Designing a nanobody against a ParA family protein

A phenylalanine set in a helix is the landmark of this site on a ParA family protein from Paenibacillus. Around it lie aliphatic, polar and acidic side chains.

Target: MSKTTVITIANQKGGTGKTITAYNLAYALSNEGKKVLLVDFDPQGNLSMCFGIEQPDQLAFSMFNVMNAIMSYEPLPPTEEYIHSHGNIDLIPSNIELSVSEINLRDEMGGEKTLASLLEPMKPNYDYIIIDTNPSLGLLTINALAASDSVLIPVKSAAMVCDRINPTAQNHCKSQKTHQSTYQH

Starting nanobody: EVQLLESGGGLVQPGGSLRLSCAASGRTDSTNAMGWFRQAPGKGREFVATIKWSSGSTYYGDSVKGRFTISRDNSKNTAYLQMNSLRAEDTAVYYCAAMTRVTRPDGRTFFKIYWGQGTQVTVSS

Computed backbone of the complex, before any changes:
């Protein structure tokens, strides 16, 4: 019985707290002894750069390659080629090439579930999977949501609150969403 | 291997139009999609548009929807980007990209993206 919790970190347009929230949450969970998989699902690769990947666009294997392998019914690369480890935190890095996956997702029946299909066999190895996505890319965002149990939306005016996530709490949006993006947890 | 040659960049006034071309050569029979990306000074590379080679399906970045149109000519292995209603923020180096199927020496097949060298577009009065 899997206990893996999958969380997407999403921003409203133009926000800057998404990647730092994913980074801080991963370290907080790792400090509690949890195994964490970070999924950089933003073509800009900012989370990857936070983990020391200085030129993500030069990676031989990244999120682009594993997504396209699933969609093309090809074998995945060996995990050591695309998973980068930092203690209890593992990372699947991203780069601008991921933007091209959008066109393939449009033509594929069930393409909205591609990320979920990738992550499902990985779940037994992790307590948490955290997906850092850019909502400006339609089907990539849908993939992140379809793979997730909950969504965390950082609130800049309450940055201190965004850094204090209870790892066992389910997301709780200020009920009833009155058109305002709020911290959900 | 695929080689990409962009053309059609230049200086244009706000509100003007340009048409970019990207000719693919080399081993082009496995091309899955072609597209355009751009990079403004001091910024990361931004997605602009793609077209799937077999179906002609298109997808556009939010900042260019309604102003830019991508098209293709399969017989010339060429993609085009028609850029209308240009703005100062469209100033960038525009890169062509092609996604192709590649077979490694060990027999595995994967998709790879080839990049052009870029063509400068400057929108300025």
């Amino acid at each position: 019985m899997s206990k893996t919790t999958v969380i997407t970190i999403a921003n409203q347009k133009g926000g800057t707290g998404k990647t730092i929230t994913a980074y801080n949450l991963a370290y907080a969970l790792s400090n509690e002894g949890k195994k964490v998989l970070l999924v950089d699902f933003d073509p800009q690769g900012n989370l990857s750069m936070c983990f020391g990947i200085e030129q993500p666009d030069q990676l031989a294997f990244s999120m682009f390659n594993v997504m396209n392998a699933i969609m093309s019914y090809e074998p995945l690369p060996p995990t050591e080629e695309y998973i980068h480890s930092h203690g209890n935190i593992d990372l699947i890095p991203s780069n601008i090439e991921l933007s091209v996956s959008e066109i393939n997702l449009r033509d594929e029946m069930g393409g909205e579930k591609t990320l979920a299909s990738l992550l499902e066999p990985m779940k037994p190895n992790y307590d948490y999977i955290i997906i850092d996505t850019n909502p400006s890319l339609g089907l990539l965002t849908i993939n992140a949501l379809a793979a997730s149990d909950s969504v965390l939306i950082p609130v800049k005016s309450a940055a201190m609150v965004c850094d204090r996530i209870n790892p066992t709490a389910q997301n709780h949006c200020k009920s009833q969403k009155t058109h305002q993006s709020t911290y959900q947890h | 291997e695929v080689q990409l040659l962009e053309s059609g960049g230049g200086l244009v006034q706000p509100g003007g139009s340009l048409r970019l071309s990207c000719a693919a050569s080399g081993r082009t029979d496995s091309t899955n999609a072609m597209g355009w990306f751009r990079q403004a000074p001091g910024k990361g590379r931004e997605f602009v548009a793609t077209i799937k080679w077999s179906s002609g399906s298109t997808y556009y970045g939010d900042s260019v929807k309604g102003r830019f149109t991508i098209s293709r000519d399969n017989s010339k292995n060429t993609a085009y980007l028609q850029m209308n209603s240009l703005r100062a923020e469209d100033t960038a180096v525009y890169y062509c990209a092609a996604m192709t199927r590649v077979t490694r020496p060990d027999g595995r097949t994967f998709f790879k993206i080839y990049w052009g060298q870029g063509t400068q577009v400057t929108v300025s009065s």

All structures were computer models, and every effect on binding was predicted from them, not measured. Numbering runs sequentially along each chain, not by an antibody scheme. Each round mutated the parent, meaning the best nanobody so far.

Round 1. N32T, S57Y and R108A changed one residue in each CDR. S57 had hydrogen-bonded to target D107, while N32 grazed target N104 and R108 grazed target P77 and P78. Predicted affinity fell, and the parent stayed. No reliable pose emerged, though tyrosine may have been too long to replace serine's hydrogen bond.

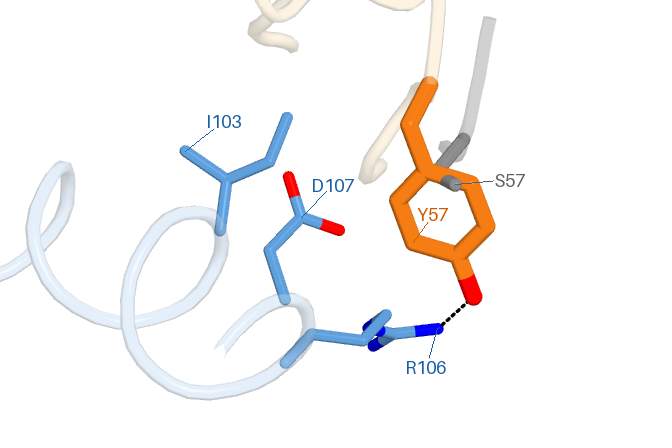
S57Y near target I103, R106 and D107, with the old side chain gray, the new one orange and target residues blue. Dashes in these pictures mark polar contacts in a single prediction; the text goes by what most predictions agree on, which may be fewer bonds.

Round 2. M99L and I113V altered two CDR3 residues that lay against target F64 and V100, with I113 also reaching target E97. Predicted affinity held steady, so neither was kept. Both replacements met the same partners, suggesting that this greasy patch tolerated similar aliphatic shapes.

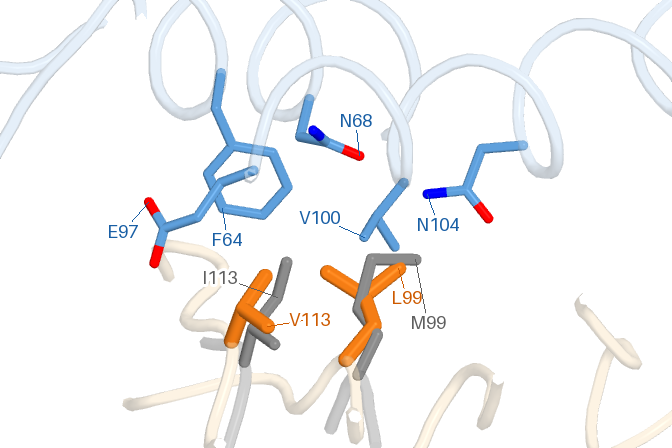
M99L and I113V near target F64, E97 and V100.

Round 3. T31I and A33V changed CDR1 residues with no steady contacts, and I113S replaced the isoleucine on target F64, E97 and V100. There was little change in predicted affinity, and the parent remained. V33 reached target V100 and I103, S113 hydrogen-bonded to target E97, and binder K52 gained a hydrogen bond to target N104. These gains may have offset the lost isoleucine packing.

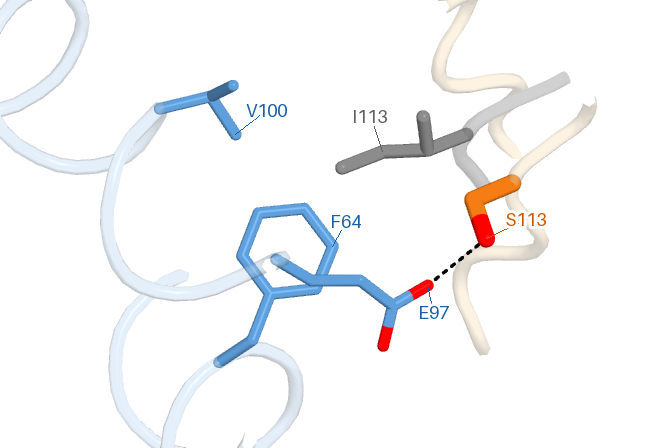
I113S beside target F64, E97 and V100.

Round 4. K52N and S57V in CDR2 came with R108H in CDR3. K52 had touched target I103 and formed a salt bridge with target D107, the partner of S57; R108 had brushed the target's prolines. Predicted affinity fell sharply, and the variant was dropped. Its pose was uncertain, but removing both partners of the aspartate was a plausible cause.

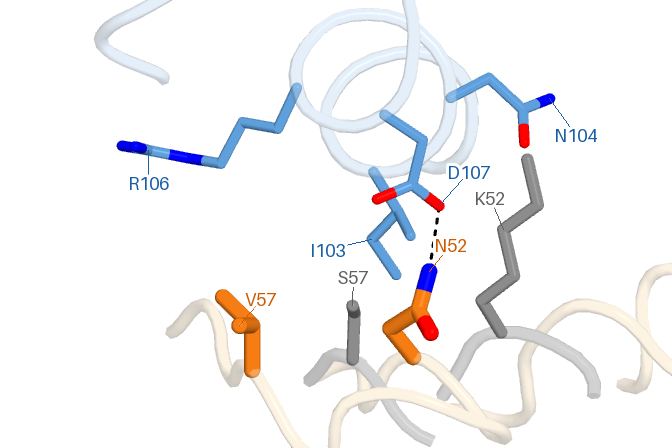
K52N and S57V near target I103, N104 and D107.

Round 5. The mutations were T58V, Y59F and M99F. In CDR2, T58 had skimmed target I103 and Y59 had rested on target E102 and R106; M99 had covered target F64 and V100. A steep fall in predicted affinity left the parent in place. With no dependable pose, lost hydroxyls could not be distinguished from crowding by F99 as the cause.

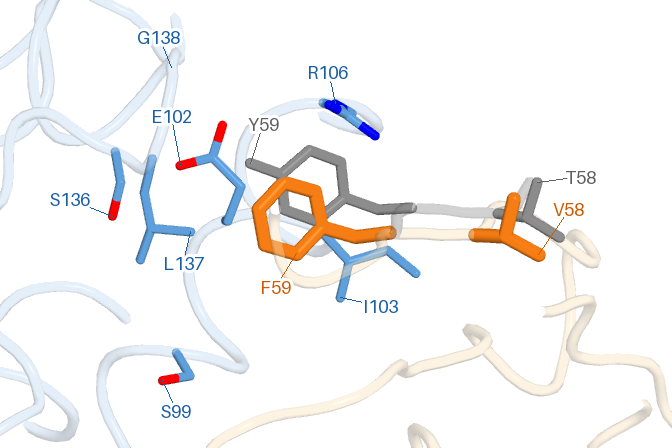
Y59F and T58V near target E102, I103 and R106.

Round 6. T31I and F110H changed residues without steady contacts, while I113G removed the side chain on target F64, E97 and V100. Predicted affinity rose greatly, making this the new parent. H110 packed against target F61 and hydrogen-bonded to the backbone of target A60, G113 bonded through its backbone to target E97, and I31 stayed out of contact. The pose shifted, moving framework F37 from target I96 onto E102 and I103. Glycine may have allowed a closer fit, though the histidine could equally have mattered.

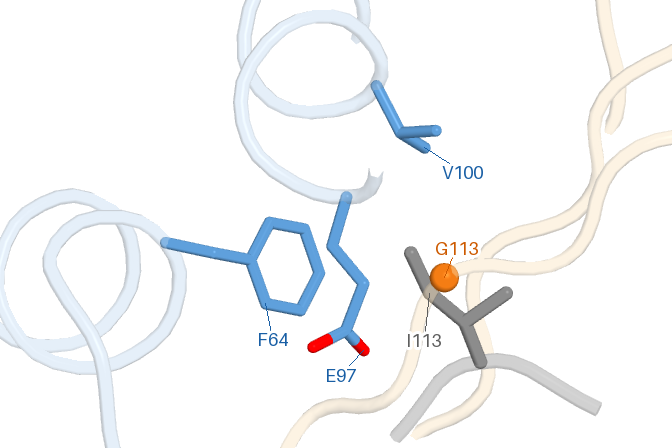
I113G beside target F64, E97 and V100.

Round 7. A33L, Y59D and G113D came next. A33 had grazed target I103, Y59 now touched target R106 and hydrogen-bonded to D107, and G113 bonded to target E97. Predicted affinity fell far below the parent's, and all three were discarded. No pose was trustworthy, but each new aspartate would probably have faced a repelling carboxylate.

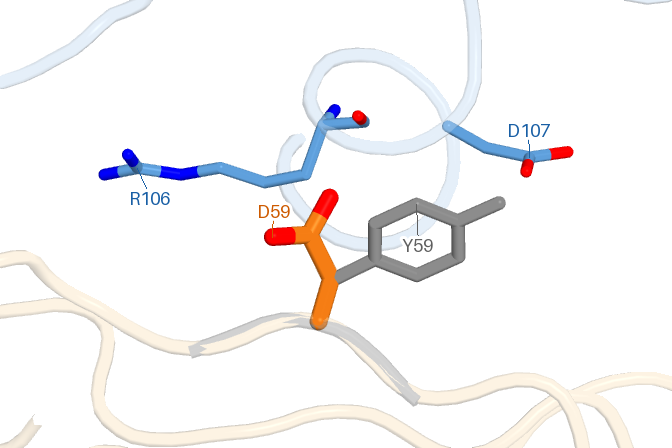
Y59D, laid onto the parent's pose, near target R106 and D107.

Round 8. K52H, T109K and G113Y replaced three hydrogen-bonding residues: K52 had engaged target N104 and D107, T109 target E74, and G113 target E97. The parent survived a large fall in predicted affinity. The variant could not be placed reliably. Mostly neutral histidine may have lost the salt bridge to D107, and tyrosine may have crowded the glycine's space.

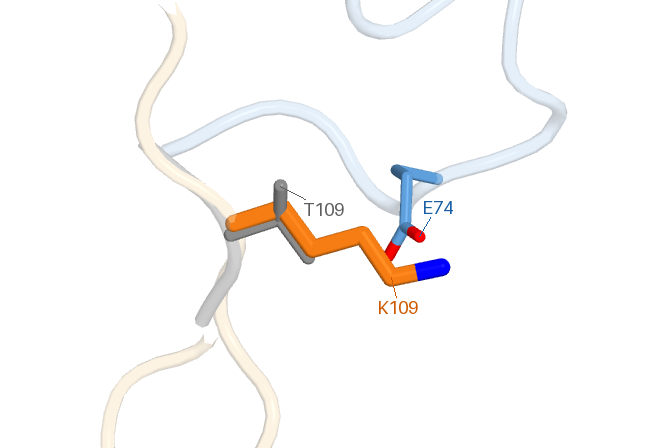
T109K, laid onto the parent's pose, beside target E74.

Round 9. T50R and Y59R in CDR2 accompanied R108P in CDR3. T50 had touched target I103, Y59 target R106 and D107, and R108 target P78. Predicted affinity rose, and all three were carried forward. R50 formed a salt bridge with target D107, and R50 and R59 hydrogen-bonded to the target backbone at I103 and R106, respectively. P108 settled against target F61 and P77. Arginine's reach and charge probably suited backbone carbonyls and the nearby aspartate.

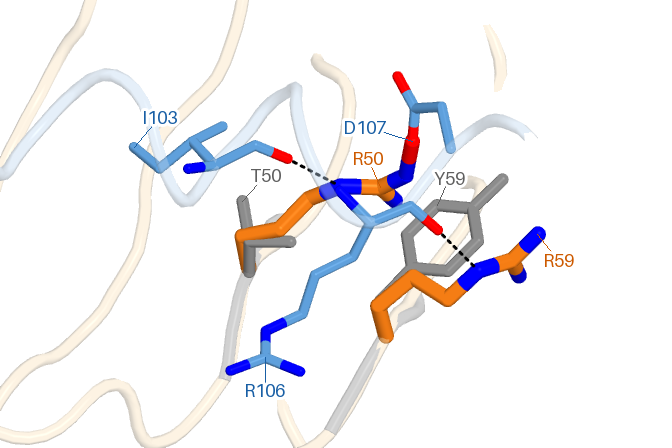
Y59R and T50R near target I103, R106 and D107.

Round 10. G35D, K52Y and R59Y changed a CDR1 glycine grazing target I103, the lysine paired with target D107, and the arginine on target R106. Predicted affinity fell heavily, so the parent was retained. The pose was unresolved, but losing two positive charges and adding a negative one likely suited this acidic surface poorly.

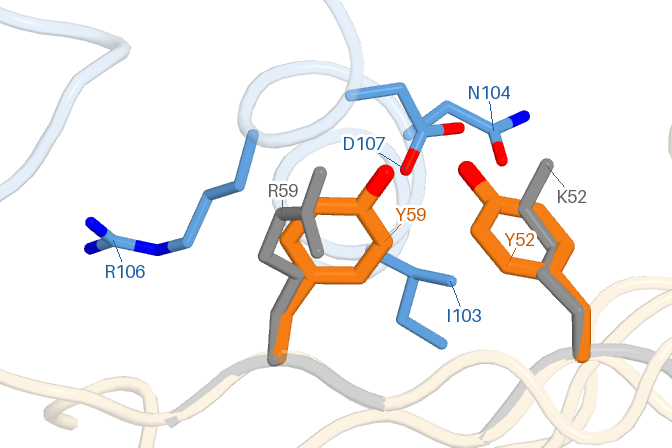
K52Y and R59Y, laid onto the parent's pose, near target R106 and D107.

Round 11. G35Y and G113F enlarged the glycines by target I103 and E97, while F111S removed a CDR3 ring spanning target F64, N68, A69 and S72. The variant was rejected after a large fall in predicted affinity. Y35 reached target V100 and N104, F113 met target E97 and V100, and S111 hydrogen-bonded to target N68 but lost A69 and S72. The pose shifted, pulling binder F37 off target E102 and I103 and bringing binder R59 near the like charge of target R106. Added bulk may have pried the surfaces apart.

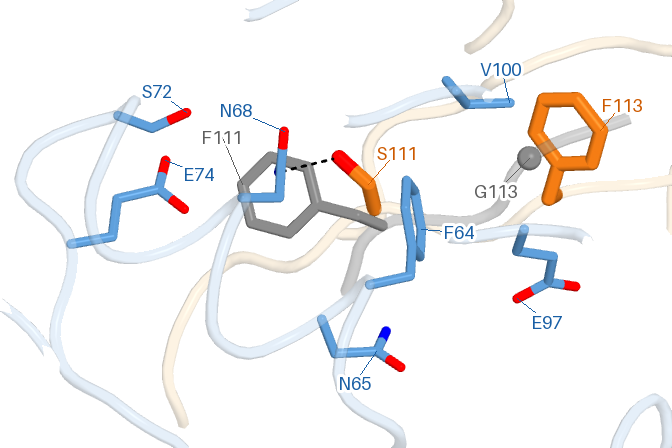
F111S and G113F near target F64, N68, S72, E97 and V100.

Round 12. A33V enlarged the alanine grazing target I103, and R59Y replaced the arginine bonded to the backbone of target R106. Predicted affinity fell markedly, and neither was kept. V33 packed on I103, and Y59 touched R106 without the hydrogen bond. Binder R50 took up that bond but lost its salt bridge to target D107, hinting that the two arginines worked as a pair.

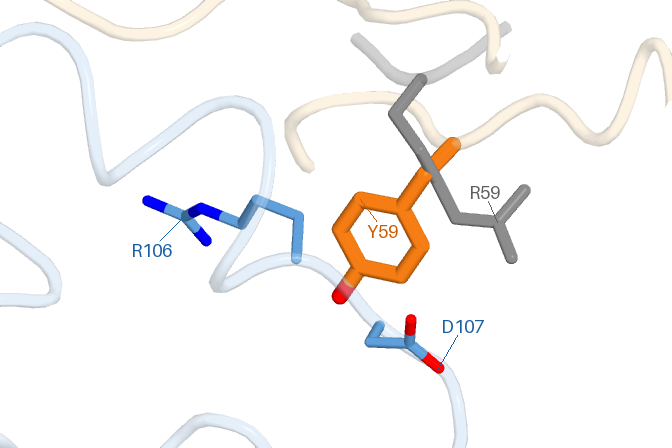
R59Y beside target R106 and D107.

Round 13. V102I changed a CDR3 residue without steady contacts, and G113V added a side chain where the backbone bonded to target E97. Down went predicted affinity, by a wide margin, and the parent stood. I102 stayed out of contact. V113 kept the bond and touched target F64 and V100, but binder F37, F47 and R59 lost contacts with target E102 or R106. Valine, tolerated in round 2, apparently fitted the shifted pose less well.

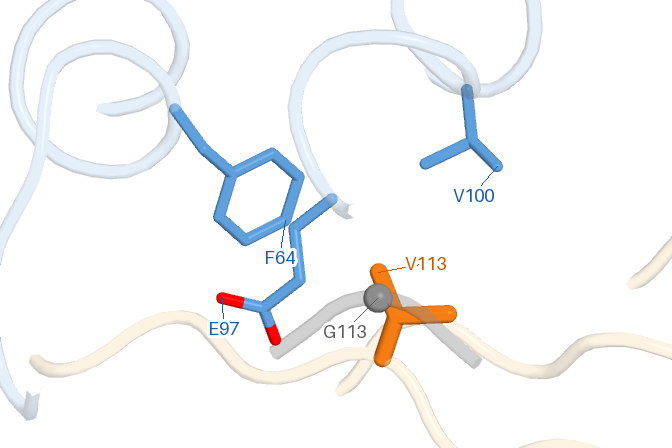
G113V beside target F64, E97 and V100.

Round 14. G35L enlarged the glycine near target I103, and K112I replaced a CDR3 lysine salt-bridged to target E97. Predicted affinity again fell steeply, with no change of parent. The modelling gave no convincing pose; crowding, the missing charge or both could have been responsible.

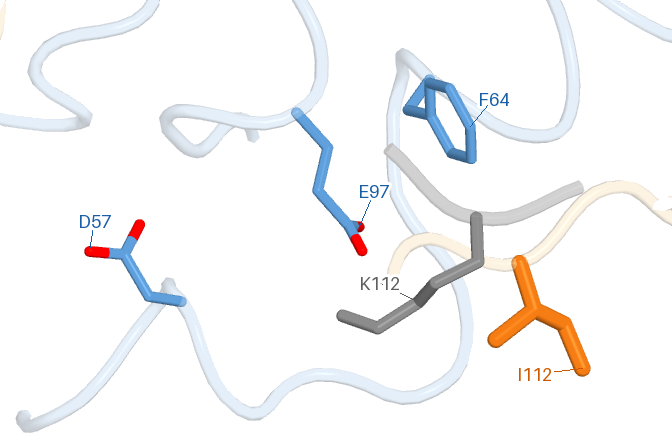
K112I near target D57, F64 and E97.

Round 15. M99E replaced the methionine on target F64, N68, V100 and N104, and P108R replaced the proline on target F61 and P77. Predicted affinity rose, and both were adopted. E99 hydrogen-bonded to target N104, and R108 formed a salt bridge with target E81. Binder R101 switched from target E74 to S72, and H110 lost its backbone bond. The new polar pairings presumably outweighed these losses and the lost packing, though neither mutation was tested alone.

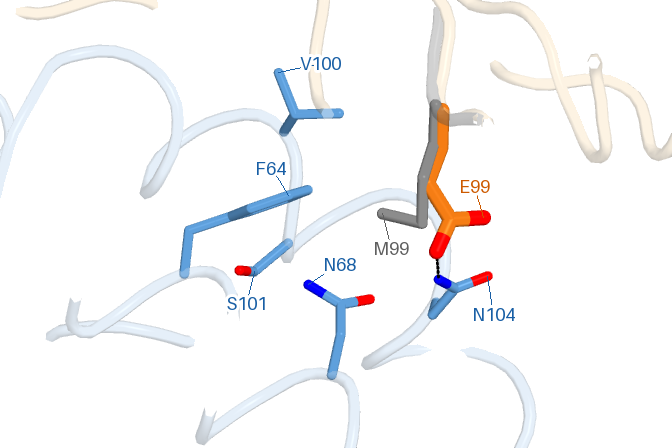
M99E near target F64, N68, V100 and N104.

The round 15 design was the best overall, with a confidently modelled interface and predicted affinity far above the start. It carried T31I, T50R, Y59R, M99E, F110H and I113G, with R108 restored.

Final nanobody: EVQLLESGGGLVQPGGSLRLSCAASGRTDSINAMGWFRQAPGKGREFVARIKWSSGSTRYGDSVKGRFTISRDNSKNTAYLQMNSLRAEDTAVYYCAAETRVTRPDGRTHFKGYWGQGTQVTVSS

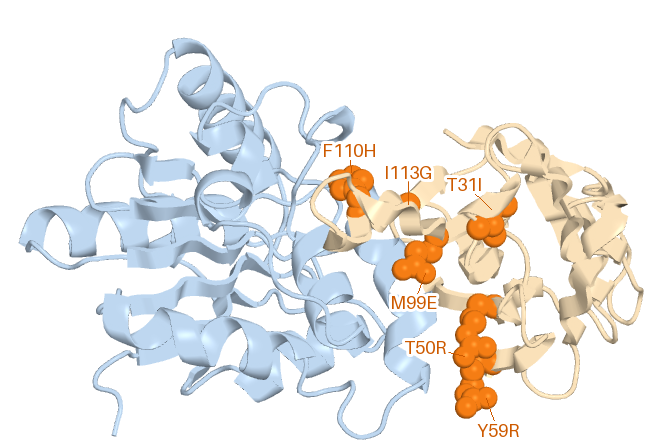
The final complex, with the target pale blue, the binder pale orange and side chains that differ from the start as orange spheres.

The predictions favor long, positive side chains facing the target's acids: binder R50 and K52 at D107, R108 at E81, and K112 at E97, with R59 accompanying R50. They favor rings for packing: binder F111 across target F64 to S72, H110 on target F61, and framework F37, F47 and W115 along the target helix from I96 to R106. Binder T109 and E99 supplied hydrogen bonds to target E74 and N104.

They also favor glycine at binder positions 35 and 113 in the final pose. What they suggest avoiding is bulk there, loss of the lysines or the F111 ring, and acids facing target D107 or E97. Because the mutations came in groups, each preference remains an inference.